The starting design was an antibody Fv set against a mostly helical face of IbaG, an acid stress protein from Enterobacterales. All structures and binding effects here were inferred by computation, not observed. Numbering runs sequentially along each chain, rather than by an antibody scheme.

Target: MENHEIQTVLMNALSLQEAHVSGDGSHFQVIAVGEVFDGMSRVKKQQAVYGPLAEYIADNRIHALSIKAYTPQEWARDRKLNGF

Starting design: VH: EVQLQESGPSLVKPSQTLSLTCSVTGDSVSLNRWSWIRKFPGNKLEYMGYIDLDGSISYHPSLKSRISITRDTSKNQHYLQLSSVTTEDTATYYCANSYTGYWGEGTLVTVSA VL: DIVLTQSPATLSVTPGDSVSLSCRASQSVDLYLHWYQQKSHESPRLLIKYAFIRASGIPSRFSGSGSGTDFTLSINSVETEDFGMYFCQQSLKSPHTFGGGTKLEIK

Structure prediction before any mutation:
């Protein structure tokens, strides 16, 4: 899969404010920013991001995925640390 | 804004092919997963299948031998074809965006001699 | 195919009551369980996605819980516009499947 395809899936499925996807076609890194994550644990946020991508992982369109998930408030604090 | 509109015949004879079009406005057919769902008399819903953003397809196994879901990105439309229909295929047919959960208005198709 | 069993088939309540609708999967669907509402002569409306995430524009009286095989849709203080059919749907495995529905009706 392409980075922009993963971004589109996540933005649509989770109604995110931002999604940043990078990767080499084998390992993808996702930064997801959304109000949907408010009140969620770190594990629950990761599960929410995995949800829309599960079929792509199962059929090997995505091989490996690392996830950082933030509320917009958390992202406002941390975006500089991620190069934004 | 985003609109999904099903179109096609409301009456189809047994053994013929049912052909439906979903016209999409305000969104791109090439950027989403597009599905077809039907609702039978008696309120039973069946997920018929989808075409994904990369063009890959997934069909319900019971329909696999007679279903085709395709798209035309230049017309921003996607299509359902169901061959060899019987009266048991009488249903309201919906197109939907699988990720947003947004459905069209639906179209009733009756299969009758 | 993953079979989704909804119970009860019909739930009769008075406006103001709080209710819970059940969806049980024949095998684990993790969090990939969604809830739809369908009123007479309308298209289905997404309420809850991924077991617990309220869809945009859905009132806070609707909430979802559960994971794996047992899922619940809760409606706190039912309003007159809430009467209709409720369906669960799983998206973990193809073919995606729907439950048989729960009819929420006025007592």
């Amino acid at each position: 899969m392409e980075n922009h395809e993963i971004q589109t899936v996540l933005m649509n499925a989770l109604s995110l404010q931002e999604a940043h996807v990078s990767g080499d076609g084998s390992h993808f890194q996702v930064i997801a920013v959304g109000e949907v994550f408010d009140g969620m644990s770190r594990v629950k946020k990761q599960q929410a991001v995995y949800g829309p991508l599960a079929e792509y992982i199962a059929d090997n369109r995505i091989h490996a995925l690392s996830i950082k998930a933030y509320t917009p408030q958390e992202w406002a604090r941390d975006r500089k640390l991620n190069g934004f | 804004e985003v609109q999904l509109q099903e179109s096609g015949p409301s009456l189809v004879k047994p053994s013929q092919t049912l052909s439906l079009t979903c016209s999409v406005t305000g969104d791109s057919v090439s950027l989403n997963r597009w599905s077809w769902i039907r609702k039978f008399p008696g309120n039973k819903l069946e997920y018929m299948g989808y075409i994904d953003l990369d063009g890959s397809i997934s069909y319900h196994p019971s329909l696999k031998s007679r279903i085709s879901i395709t798209r035309d990105t230049s017309k921003n439309q996607h299509y359902l074809q169901l061959s060899s229909v019987t009266t048991e295929d009488t249903a309201t047919y919906y197109c939907a965006n699988s990720y947003t959960g947004y459905w069209g208005e639906g179209t009733l198709v009756t299969v009758s001699a | 195919d993953i079979v989704l069993t909804q119970s009860p088939a019909t739930l009769s309540v008075t406006p103001g009551d709080s209710v819970s609708l059940s969806c049980r999967a024949s095998q684990s669907v993790d969090l990939y369980l969604h809830w739809y509402q369908q009123k007479s002569h309308e298209s289905p409306r997404l309420l809850i996605k991924y077991a617990f995430i309220r869809a945009s524009g859905i009132p806070s009286r609707f909430s979802g819980s559960g994971s794996g095989t047992d899922f619940t849709l809760s409606i706190n203080s039912v309003e007159t516009e809430d009467f209709g059919m409720y369906f669960c749907q799983q998206s973990l495995k193809s073919p995606h499947t729907f439950g048989g529905g729960t009819k929420l009706e006025i007592k």

Heavy D52 and D54 formed salt bridges with target R61, and heavy R33 with target E55. Heavy L53 and Y99 lay against the helix carrying target V9. Light Y32 and Y50 covered the area around target G51, while light F52 and I53 reached target M40.

The first candidate, heavy S56L, left the modelled interaction about the same. In CDR-H2, serine's hydrogen bond to target R61 gave way to leucine packing against that arginine, perhaps an even trade. The starting design remained the parent sequence.

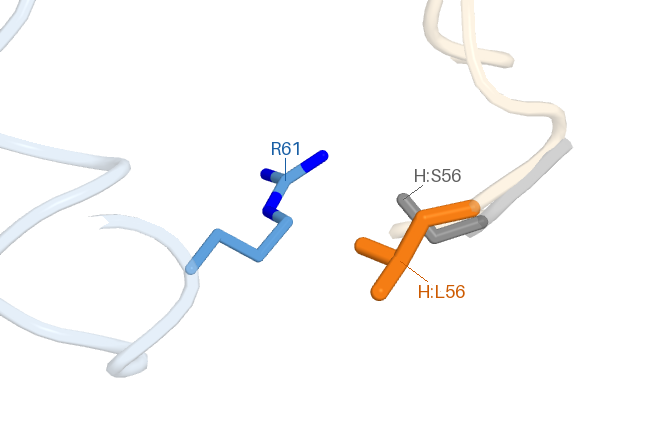
Heavy S56L beside target R61, with the old side chain gray, the new one orange and target residues blue, as in all close-ups. Here and below, any dashes link polar atoms that lie close in one sampled model; only those that persist from model to model count as bonds in the text.

Heavy D54A with light Y32H weakened the modelled interaction. Alanine in CDR-H2 lost the salt bridge to target R61 and only grazed target E5. Histidine in CDR-L1 still packed against target G51 and A54, adding a hydrogen bond to the G51 backbone. The lost charge was a plausible cause, but the pair did not separate the swaps, and both were dropped.

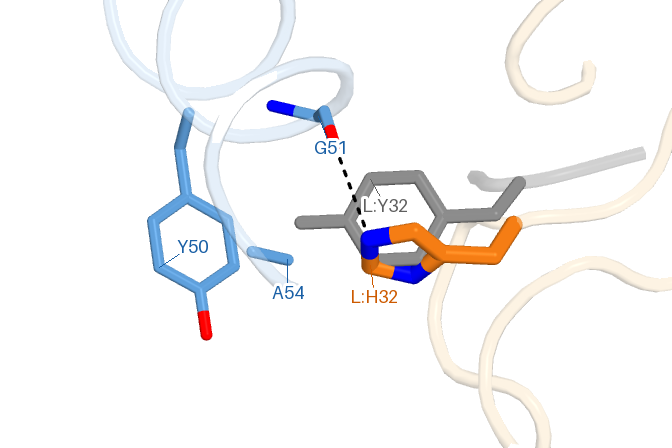
Light Y32H with target Y50, G51 and A54.

With heavy Y50L and light I53P, the modelled interaction got weaker. Leucine in CDR-H2 could not supply tyrosine's hydrogen bond to target E55 and found no lasting contact. Proline in CDR-L2 merely brushed target V36 and M40, where isoleucine had packed. Either loss could have mattered, and neither swap was kept.

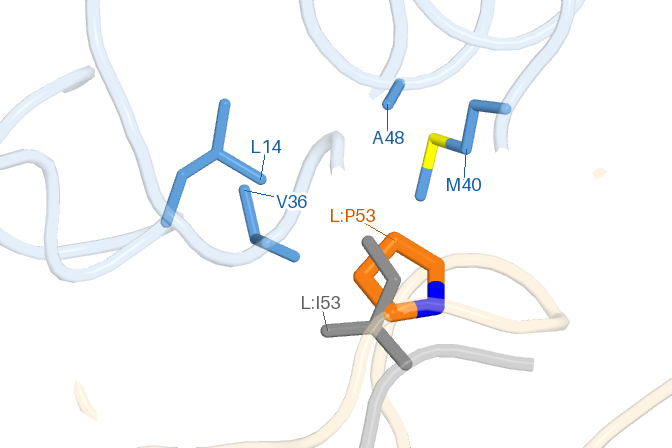
Light I53P with target L14, V36, M40 and A48.

Heavy D52Q gave a weaker modelled interaction and was discarded. The CDR-H2 aspartate had packed against and hydrogen-bonded to target Y56 while pairing with target R61. Glutamine is longer and uncharged, so it cannot form that salt bridge. The candidate could not be placed reliably, leaving its contacts unknown.

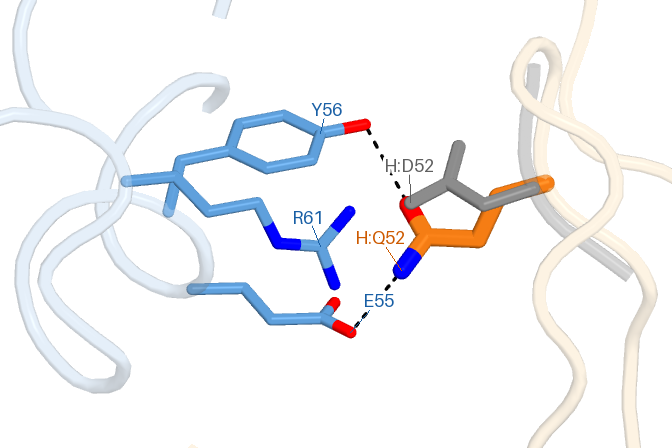
Heavy D52Q with target E55, Y56 and R61.

Heavy S56T strengthened the modelled interaction and entered the parent sequence. Threonine kept the hydrogen bond to target R61 and also packed against it, probably helping by combining what serine and leucine had offered separately. Elsewhere, light I53 shifted from target V36 toward A48, and light-chain contacts with target L14 and S15 disappeared. Similar shifts had accompanied heavy S56L, so they seemed a less likely explanation.

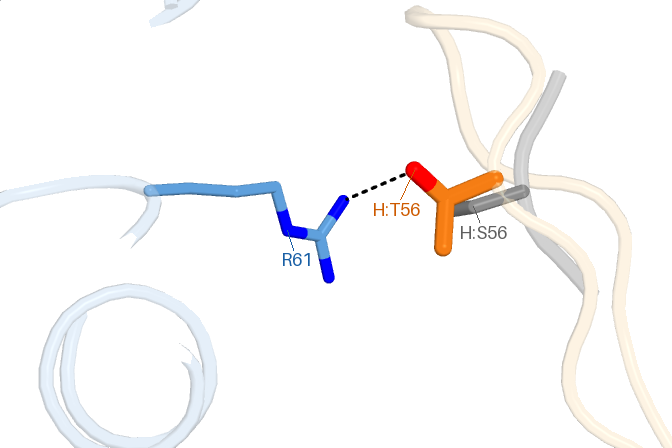
Heavy S56T beside target R61.

Heavy S98G made little difference to the modelled interaction and was not retained. Neither serine nor glycine at this CDR-H3 position held a contact with the target.

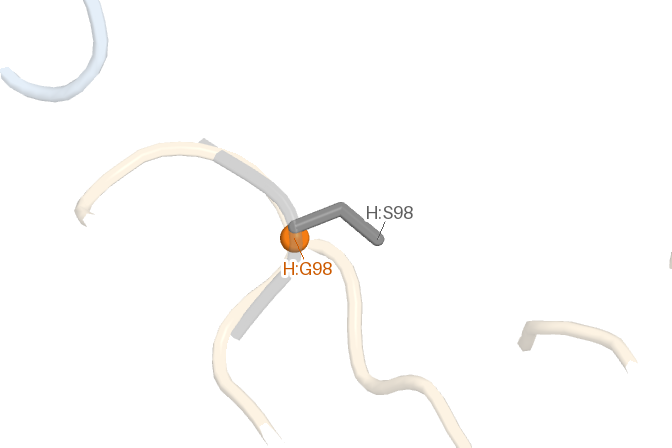
Heavy S98G, with no target residue near enough to draw.

After heavy S30A, the modelled interaction was essentially unchanged, and serine stayed. The hydroxyl removed from CDR-H1 had no regular partner on the target, and alanine found none.

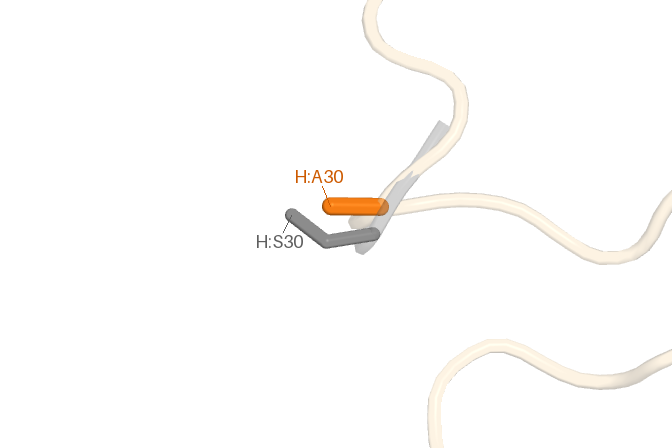
Heavy S30A, with no target residue in drawing range.

Heavy D54S weakened the modelled interaction and was set aside. Serine gave up the salt bridge, making only glancing contact with target R61 and E5, and heavy D52 stopped packing against target Y56. Together with the earlier alanine candidate, this suggested that the position needed a negative charge.

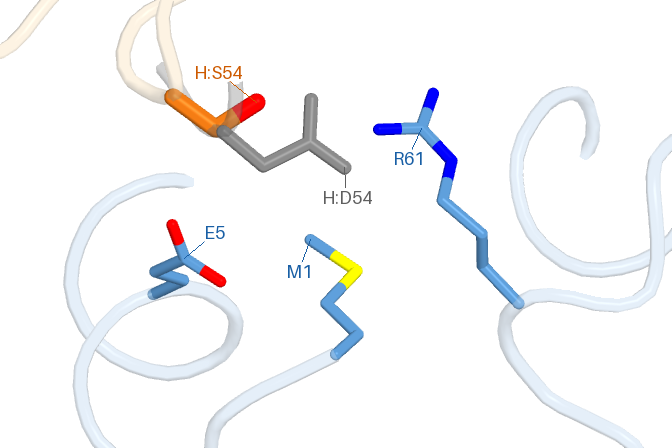
Heavy D54S with target M1, E5 and R61.

The modelled interaction got weaker with heavy D52E, which was also dropped. Glutamate reproduced the hydrogen bond and packing with target Y56 and the salt bridge with target R61, although heavy Y50 lost packing against target E55. The contacts explained little, but the extra methylene may have fitted poorly in a site suited to aspartate.

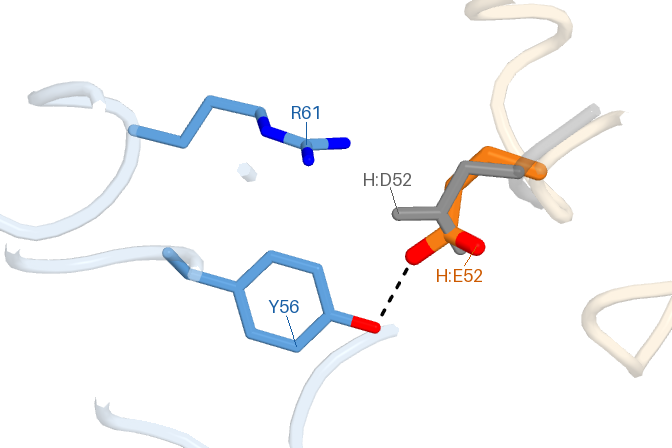
Heavy D52E with target Y56 and R61.

Light Y50N made the modelled interaction much weaker, and the parent sequence stood. The CDR-L2 tyrosine had lain over target G51 and P52, where glycine's lack of a side chain lets a ring approach the helix closely. Small, polar asparagine probably could not cover that surface, though no dependable arrangement of the complex emerged to check.

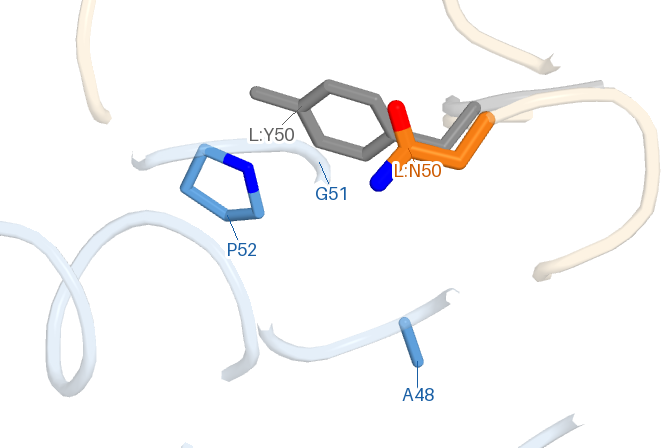
Light Y50N, laid onto the earlier design's pose, with target A48, G51 and P52.

Heavy D52I left the modelled interaction far weaker and was not taken forward. Its placement on the target was uncertain. Branched, nonpolar isoleucine can neither hydrogen-bond to target Y56 nor balance the charge of target R61, which likely accounted for the loss.

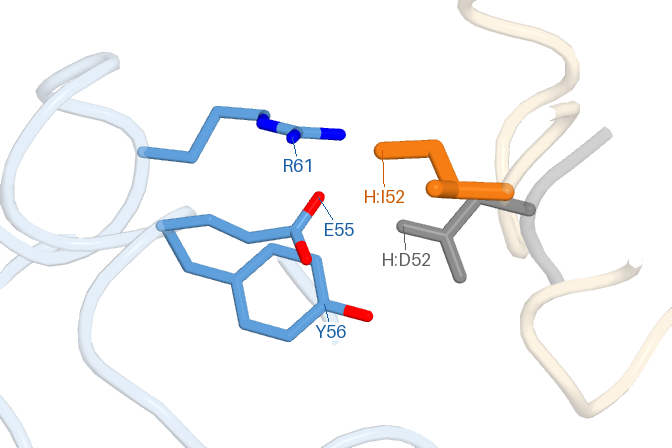
Heavy D52I with target E55, Y56 and R61.

Heavy D52L with light I53M also produced a much weaker modelled interaction, and both were discarded. Leucine removed the same polar chemistry, while methionine replaced an isoleucine that packed against target A48. The binding geometry was unresolved. Earlier results at heavy 52 made leucine the likelier cause, but methionine's own effect remained unknown.

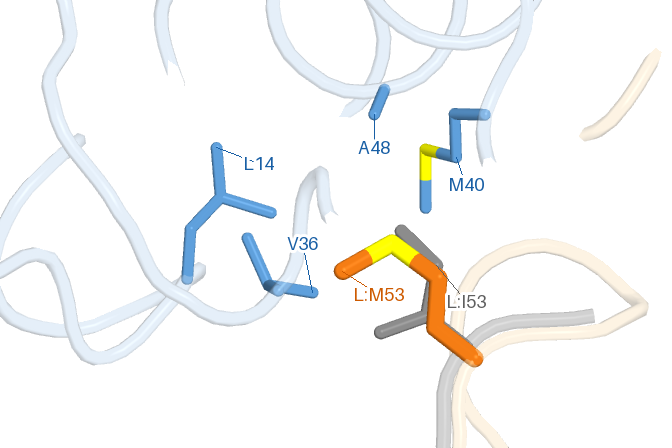
Light I53M, laid onto the earlier design's pose, with target L14, V36, M40 and A48.

With light Y32L, the modelled interaction got stronger, and the swap joined heavy S56T in the parent sequence. Leucine packed against target G51 and A54, just as tyrosine had. The only new proximity was between heavy D54 and target E5, which share a negative charge, so the contacts did not explain the gain. A smaller nonpolar side chain may simply have sat better against these small residues.

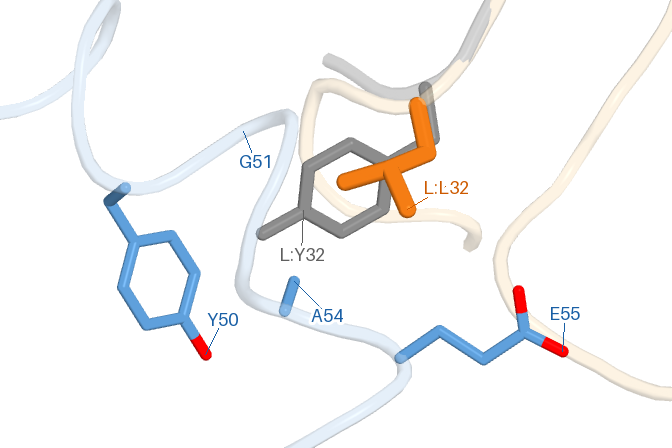
Light Y32L with target Y50, G51, A54 and E55.

Light D30E left the modelled interaction about level and was not adopted on its own. The CDR-L1 aspartate had scarcely reached target Y50, whereas the longer glutamate hydrogen-bonded to it. Such a bond may earn little when it replaces bonds to water.

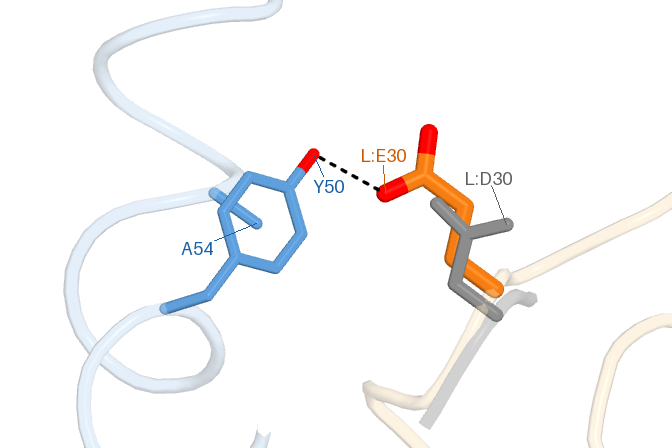
Light D30E with target Y50 and A54.

Heavy V29I brought no clear change in the modelled interaction. Valine in CDR-H1 had no lasting target contact, and the slightly larger isoleucine only skimmed target N12. The parent sequence kept valine.

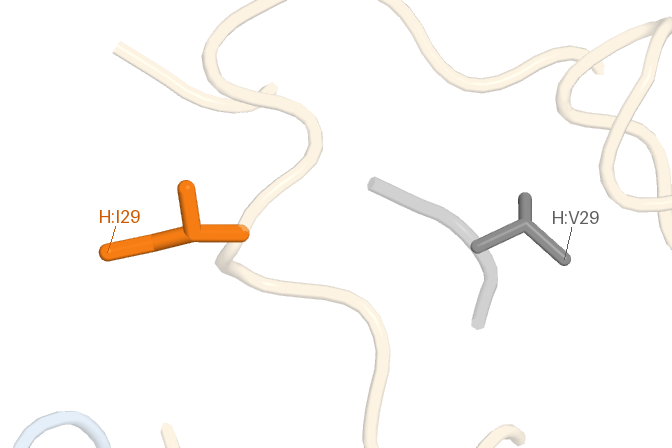
Heavy V29I, with the old binder laid onto the new pose and no target residue close enough to draw.

Heavy Y99L with light D30E strengthened the modelled interaction, and both entered the parent sequence. Leucine in CDR-H3 kept the packing against target V9 and N12 but gave up tyrosine's contact with target A13 and hydrogen bond to target Y56. Heavy R33 now bonded to that target tyrosine instead, light L92 packed against target A54, and heavy N32 lost its bond to target N12. Light E30 again hydrogen-bonded to target Y50. Since light D30E alone had been neutral, the gain probably depended on the leucine, by itself or with the glutamate. Removing the ring may have let neighbouring residues settle closer.

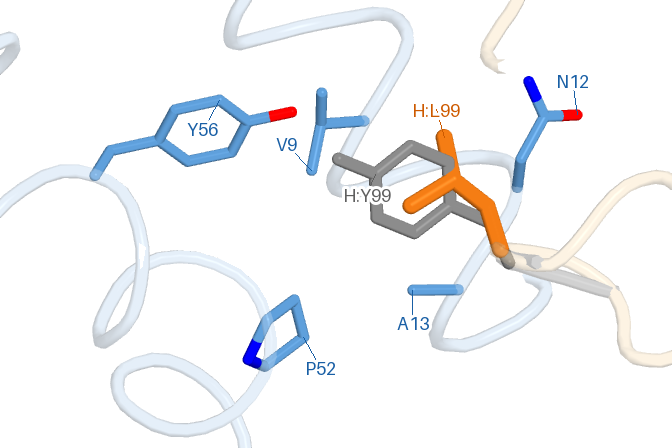
Heavy Y99L with target V9, N12, A13, P52 and Y56.

Heavy D54E held the modelled interaction roughly steady and was not kept. Glutamate preserved the salt bridge with target R61 and packed against target E5, where aspartate had placed like charges close together. Heavy N32 regained its bond to target N12, but heavy T56 lost its bond to target R61. Charge appeared to matter more than length here.

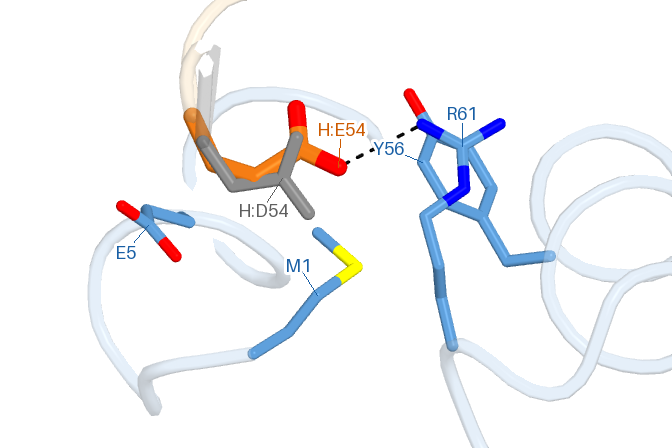
Heavy D54E with target M1, E5, Y56 and R61.

The best design carried heavy S56T/Y99L and light D30E/Y32L. Its modelled interaction was much stronger than that of the starting design, and its interface was predicted with confidence.

Final design: VH: EVQLQESGPSLVKPSQTLSLTCSVTGDSVSLNRWSWIRKFPGNKLEYMGYIDLDGTISYHPSLKSRISITRDTSKNQHYLQLSSVTTEDTATYYCANSLTGYWGEGTLVTVSA VL: DIVLTQSPATLSVTPGDSVSLSCRASQSVELLLHWYQQKSHESPRLLIKYAFIRASGIPSRFSGSGSGTDFTLSINSVETEDFGMYFCQQSLKSPHTFGGGTKLEIK

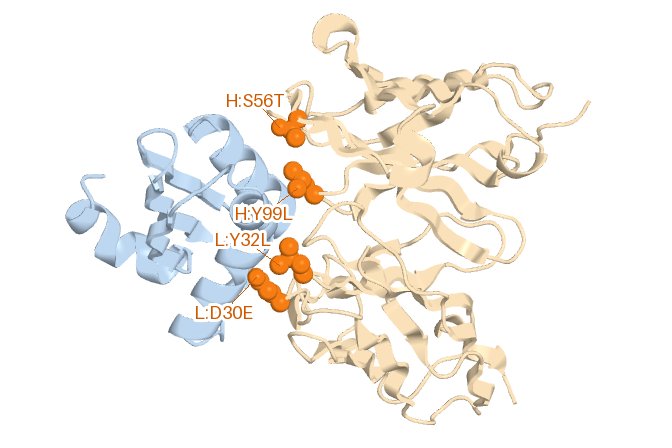
The whole final complex, with the target pale blue, the binder pale orange and side chains that differ from the start as orange spheres.

Overall, the predictions favored an acidic CDR-H2 around target R61: aspartate specifically at heavy 52, where it also engaged target Y56, either acid at heavy 54, and threonine at heavy 56 for both hydrogen bonding and packing. Target E55 was served by heavy R33, heavy Y50 and light H96, although none was tested alone. On the helices, the predictions favored tyrosine at light 50 over target G51 and P52, leucine at light 32 against target G51 and A54, and leucine at heavy 99 against target V9 and N12, the last tested only alongside light E30. They argued against lengthening or neutralizing heavy D52, removing the charge at heavy 54, replacing the light Y50 ring with a small polar group, or combining heavy Y50L with light I53P. Small swaps at heavy 29, 30 and 98, which had little or no target contact, offered no predicted gain.